The target is a 4'-phosphopantetheinyl transferase domain-containing protein from Propionibacteriaceae.

Target sequence: MTLRGVGVDVVDLLRFRSLIDRRGQTLARRWFDTEELDQPGDRALNLARSFAVKEAVLKALRPSAVHHPRWREIVAVGDGTSMSVRLSGLVKREADAWGVRSICVTTAVRDQILIATAIAEVAQTSGTSPSSTGLS

Starting nanobody, numbered sequentially: EVQLVESGGGLVQPGGSLRLSCAASGRTFSIYDMGWFRQAPGQEREFVALIDFDGDETDYSDSAKGRFTISRDNAKNTVYLQMNSLKPEDTGVYFCAANRIGSRPLYYWGQGTQVTVSS

Nothing here is measured in a lab: the structures and the effects of all edits are computer predictions.

The first mutant makes the binder edits T28D in CDR1 and S103A in CDR3. T28 rests against the target's P69, while S103 only grazes its D12 and R15. Predicted binding is improved, and both edits are kept. D28 still meets P69, and the A103 backbone hydrogen-bonds to R15. Alanine may seat the loop better, though either edit could be responsible.

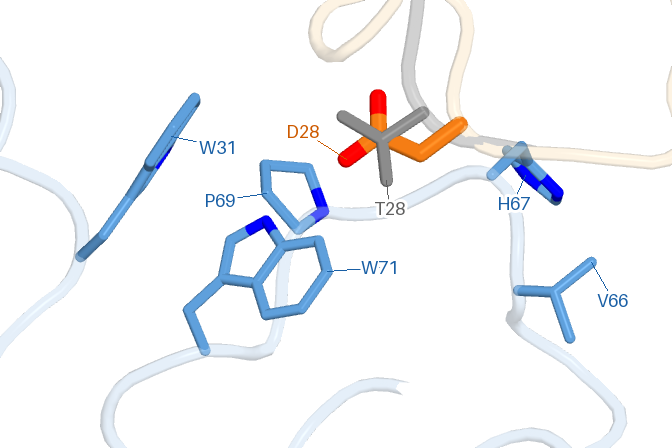
T28D near target P69 and W71, with the old side chain gray, the new one orange and target residues blue. Each close-up shows one of several predicted models, with close polar atoms joined by dashes; the text goes by what most predictions agree on, which may be fewer bonds.

Next come I31Y in CDR1, D56E in CDR2 and R100K in CDR3. I31 lies against target W31 and W71, and D56 against target R23. R100 forms salt bridges with the target's D9 and E55, hydrogen-bonds to its V10 backbone and touches its F51. Together the edits greatly reduce predicted binding and are dropped. The mutant cannot be placed reliably, so contacts cannot show which edit is to blame.

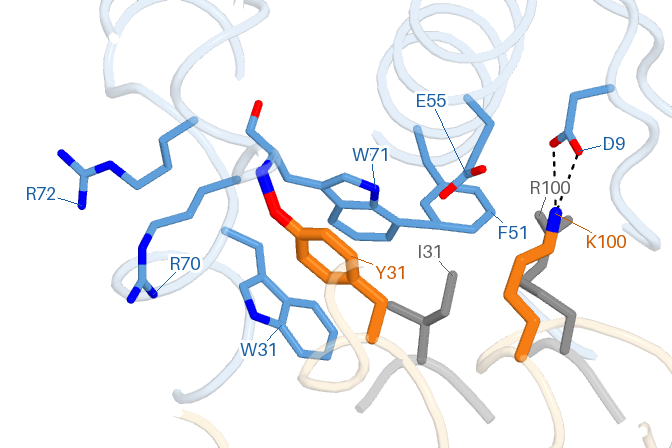
R100K and I31Y with target D9, W31, F51, E55 and W71.

R100N alone replaces the arginine that bridges target D9 and E55. Predicted binding is sharply reduced, with no dependable model of the complex, so R100 stays. Asparagine is probably too short to reach the two carboxylates, and it has no charge to offer them.

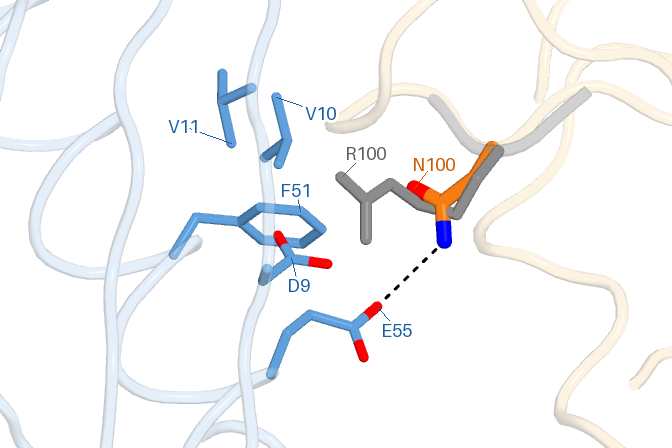
R100N with target D9, V10, F51 and E55.

Another mutant pairs G26D in CDR1 with A103N. G26 has no lasting contact, and the A103 backbone bonds to target R15. The pair reduces predicted binding and is discarded. D26 finds no steady partner, N103 merely brushes target V10, D12 and R15, and binder R104 loses its packing against D12. The larger residue at 103 may nudge the loop out of place.

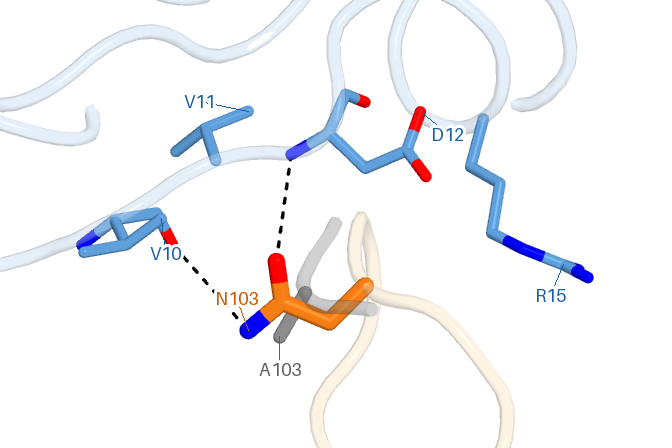
A103N beside target V10, D12 and R15.

D56E is now combined with R104P in CDR3. D56 touches target R23, while R104 lies against target D12 and I113 and forms a salt bridge with D12. With predicted binding improved, this becomes the best design so far. E56 stays against R23, and P104 nestles against target V10 and D12, its backbone hydrogen-bonding to target R15. Proline may stiffen the loop enough to outweigh the lost salt bridge, although its effect is not isolated.

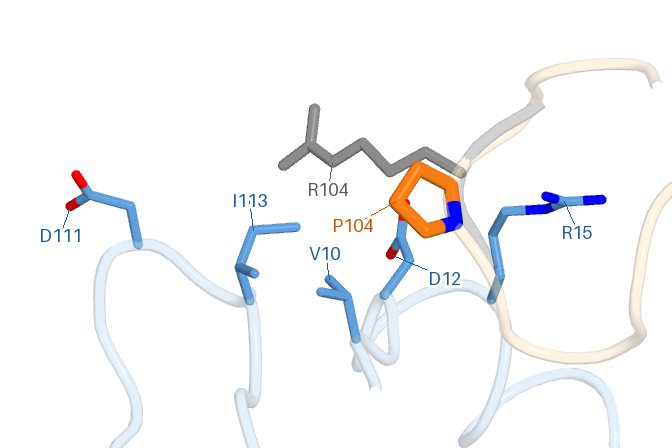
R104P with target V10, D12, R15 and I113.

On this new background, R100K is tried alone. The arginine still contacts target D9, V10, F51 and E55. Predicted binding is reduced, and arginine is retained. Lysine keeps both salt bridges but loses the V10 backbone bond and the F51 contact, and it sits near the positive target K59. The site seems to reward arginine's reach and flat, hydrogen-bonding tip as well as its charge.

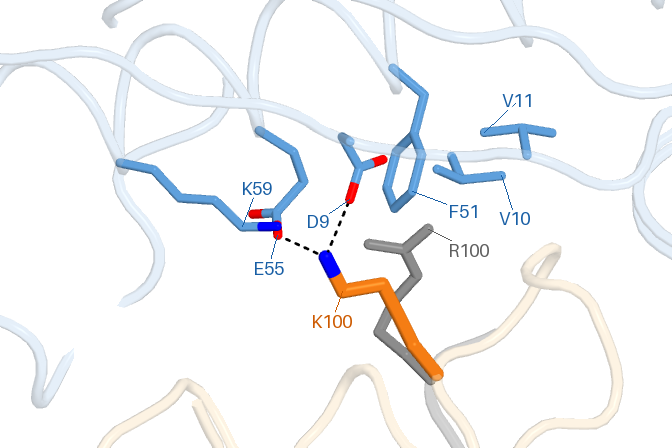
R100K among target D9, V10, F51, E55 and K59.

D28T and A103S restore two starting residues. By now D28 touches target P69 and hydrogen-bonds to target W71, while A103 has its backbone bond to target R15. The reversal reduces predicted binding and is not kept. S103 preserves the R15 bond, but T28 touches only P69, and binder F53 leaves target L19. The missing W71 bond is a plausible cause, though the two edits again change together.

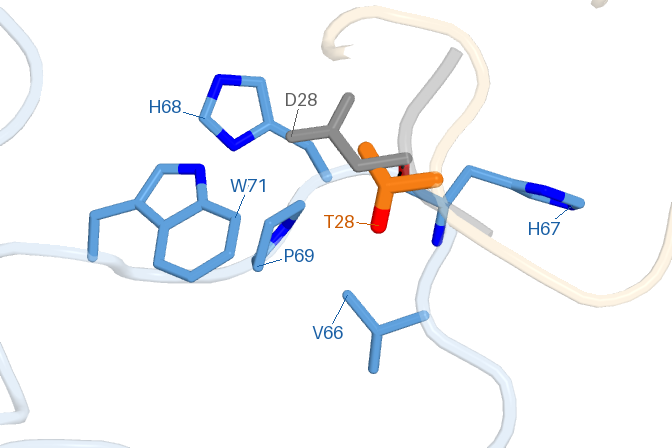
D28T beside target P69 and W71.

The next mutant carries D28Y and, in CDR3, G102N. D28 contacts target P69 and W71, and G102 bonds backbone to backbone with target D12. Predicted binding is essentially unchanged, so the best design so far stands. Y28 spreads over target L58 and the V66 to P69 loop, bonding to the V66 backbone. N102 keeps the D12 bond and reaches target F16 and F51. Losses may offset these gains: the binder's R27, I31 and R100 give up links to target E55, W31 and V10, respectively.

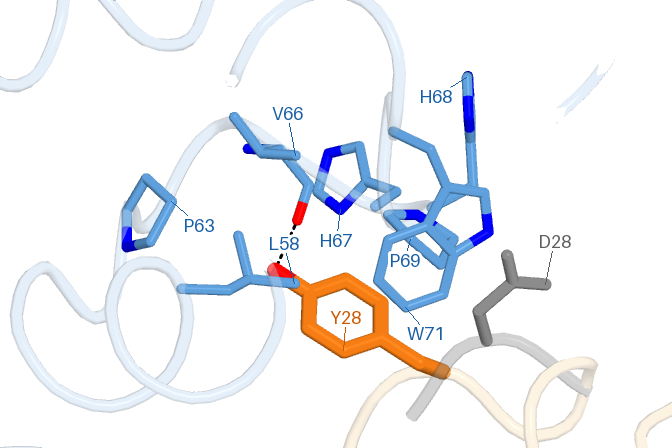
D28Y with target L58, V66, H67, H68 and P69.

G26N and A103K follow. G26 lightly brushes target V66 and H67, and A103 bonds through its backbone to target R15. Here predicted binding is strongly reduced, and neither edit is adopted. No trustworthy arrangement emerges to explain why, but the result fits the idea that position 103 has little room.

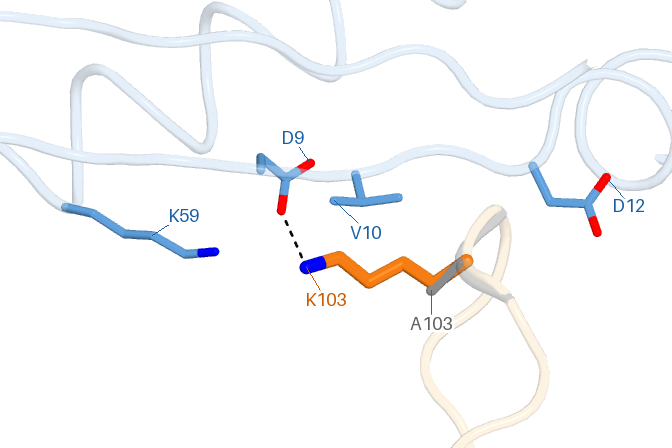
A103K near target D9, V10, D12 and K59.

I101F changes a single CDR3 residue that sits against target L19 and W31. It improves predicted binding and is carried forward. F101 keeps both contacts and adds target F51, while binder F53 gains contact with target T26 and binder E56 forms a salt bridge with target R23. The ring likely fills this hydrophobic, largely aromatic pocket more completely than isoleucine does.

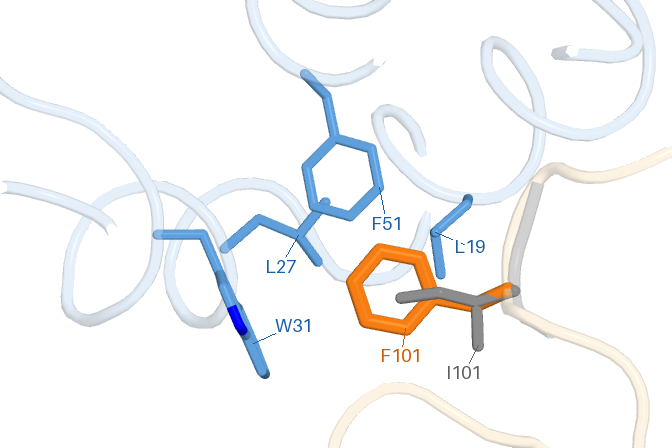
I101F among target L19, L27, W31 and F51.

D54L and E57Q in CDR2 come with P105K in CDR3. D54 and E57 form salt bridges with target R23 and R22, respectively, and P105 leans on target R15. Predicted binding is improved, so all three join the best design so far. L54 lies along target R23 and T26, Q57 only skims the two arginines, and K105 still meets R15. Binder F53 and E56 lose some packing, but binder E1 gains a salt bridge to target K59, and CDR1 picks up target H67. Nonpolar contact and a small shift in seating may repay the lost salt bridges, with no single edit clearly responsible.

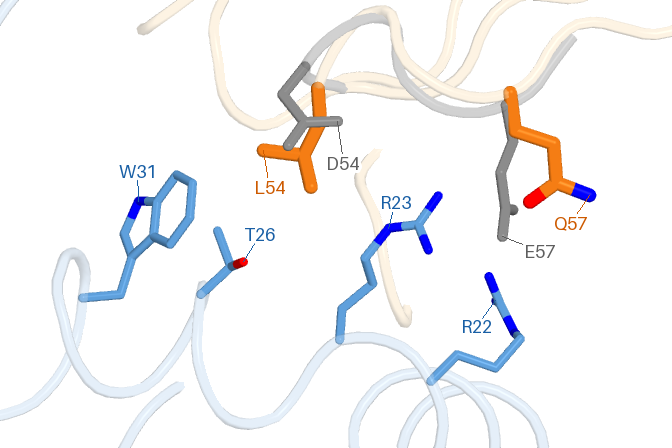
D54L and E57Q beside target R22, R23 and T26.

R27Y in CDR1 is tested with F101P and A103I. R27 forms a salt bridge with the target's E55, lies against its K59 despite the like charge, and makes a backbone bond to its H67. F101 occupies the hydrophobic pocket, and A103 bonds to target R15. The result is a large reduction in predicted binding, and the mutant is set aside. Its position on the target is uncertain, but removing a charge, losing the ring or crowding the loop could each contribute.

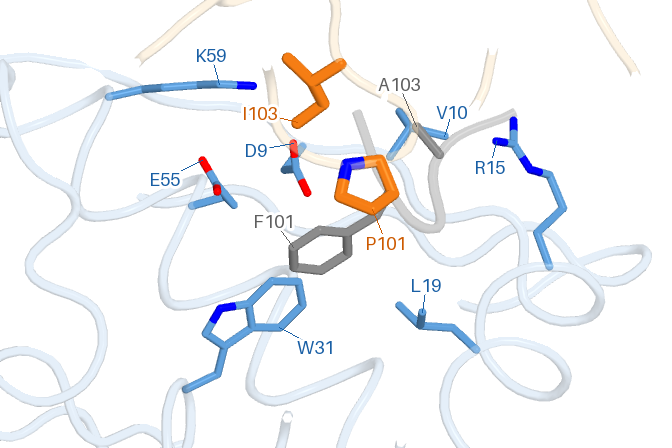
F101P and A103I with target V10, R15, L19 and W31.

N99D and K105Q alter two CDR3 neighbors of target R15: N99 hydrogen-bonds to it, and K105 rests against it. Predicted binding is reduced by a wide margin, so both edits are rejected. An aspartate near an arginine looks attractive on paper, and without a reliable structure the loss remains unexplained.

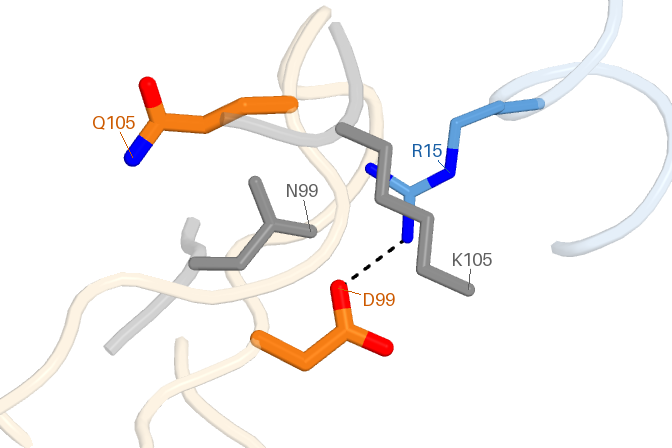
N99D and K105Q around target R15.

Another mutant combines R27S with N99I. R27 engages target E55, K59 and H67, and N99 bonds to target R15. These edits leave predicted binding much reduced and are dropped. The prediction settles on no clear binding mode. Serine cannot form a salt bridge and isoleucine's side chain cannot hydrogen-bond, so either loss may matter.

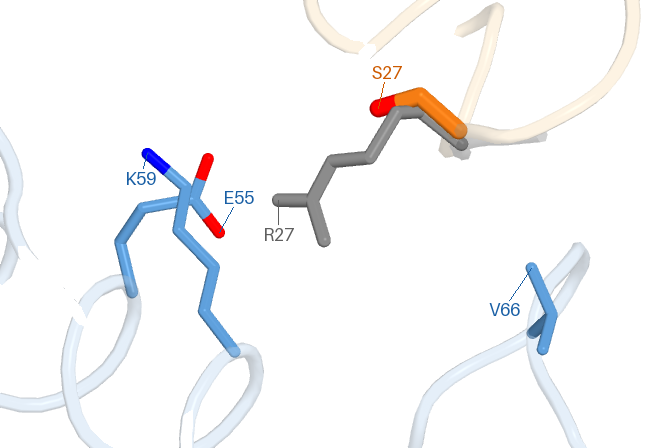
R27S, overlaid on the earlier design's pose, with target E55, K59 and V66.

L54R, F101Y and G102L are made together. L54 touches target R23 and T26, F101 touches target L19, W31 and F51, and G102 pairs with the target's D12 backbone. Predicted binding is heavily reduced, and none is kept. With no credible complex to inspect, possible causes include repulsion from R23, a hydroxyl in a nonpolar pocket and a poor fit for leucine at 102.

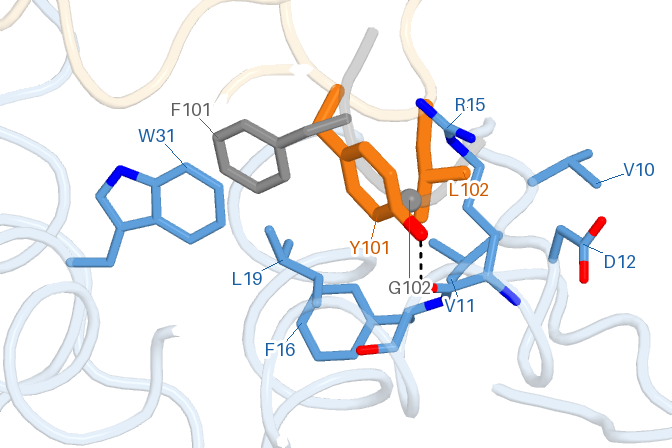
F101Y and G102L near target D12, F16, L19 and W31.

I31N replaces the isoleucine lying against target W31 and W71. This edit reduces predicted binding, so I31 remains. N31 keeps W31 and hydrogen-bonds to target E55 but loses W71. Binder E1 and R27 also lose contacts with target K59, and R27 its bond to target H67. The new polar bond seems a poor trade for nonpolar contact with both tryptophans.

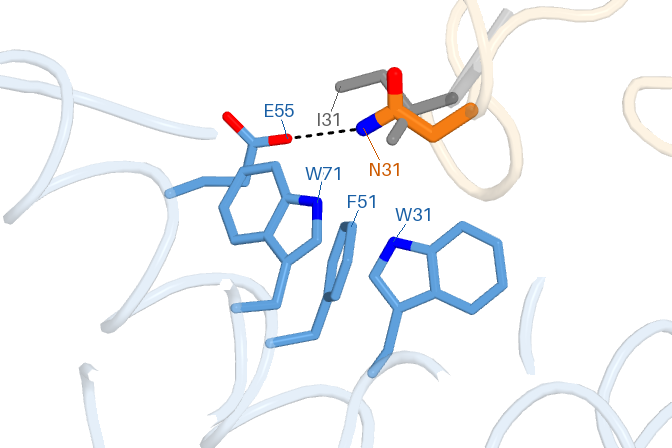
I31N with target W31, E55 and W71.

The best design overall carries T28D, D54L, D56E, E57Q, I101F, S103A, R104P and P105K. Its predicted binding is greatly improved over the start, and its interface is modelled with confidence.

Final sequence: EVQLVESGGGLVQPGGSLRLSCAASGRDFSIYDMGWFRQAPGQEREFVALIDFLGEQTDYSDSAKGRFTISRDNAKNTVYLQMNSLKPEDTGVYFCAANRFGAPKLYYWGQGTQVTVSS

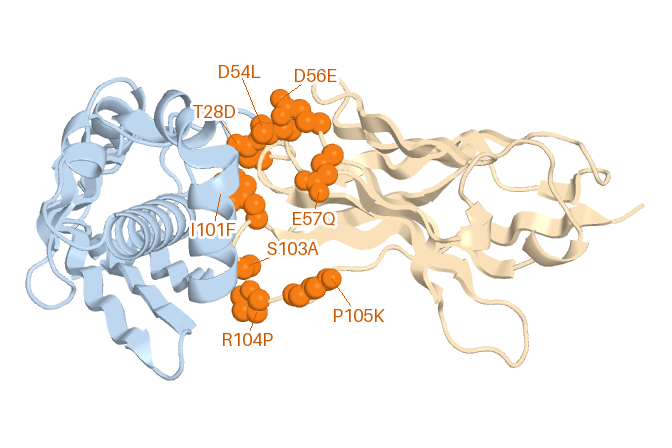
The final complex, with the target pale blue, the binder pale orange and side chains that differ from the start as orange spheres.

Against this target, the predictions favor a binder anchored by CDR3, and single edits give the firmest lessons. Position 100 is best as arginine, which joins the target's acidic D9 and E55 while engaging its V10 and F51. Position 101 prefers phenylalanine to isoleucine against target L19, W31 and F51. In CDR1, position 31 prefers nonpolar isoleucine to asparagine against target W31 and W71.

Combined edits suggest the rest. The predictions favor a compact G102, A103 and P104 stretch that lays its backbone against target D12 and R15, with binder N99 also bonding to R15. They favor keeping binder R27 near target E55 and binder D28 near target W71. Around target R23, the preferred design mixes acidic D52 and E56 with nonpolar L54, so not every salt bridge needs preserving. The changes to avoid are shortening or neutralizing R100, putting a small polar residue at 31 and, less certainly, enlarging A103 or replacing R27 or N99.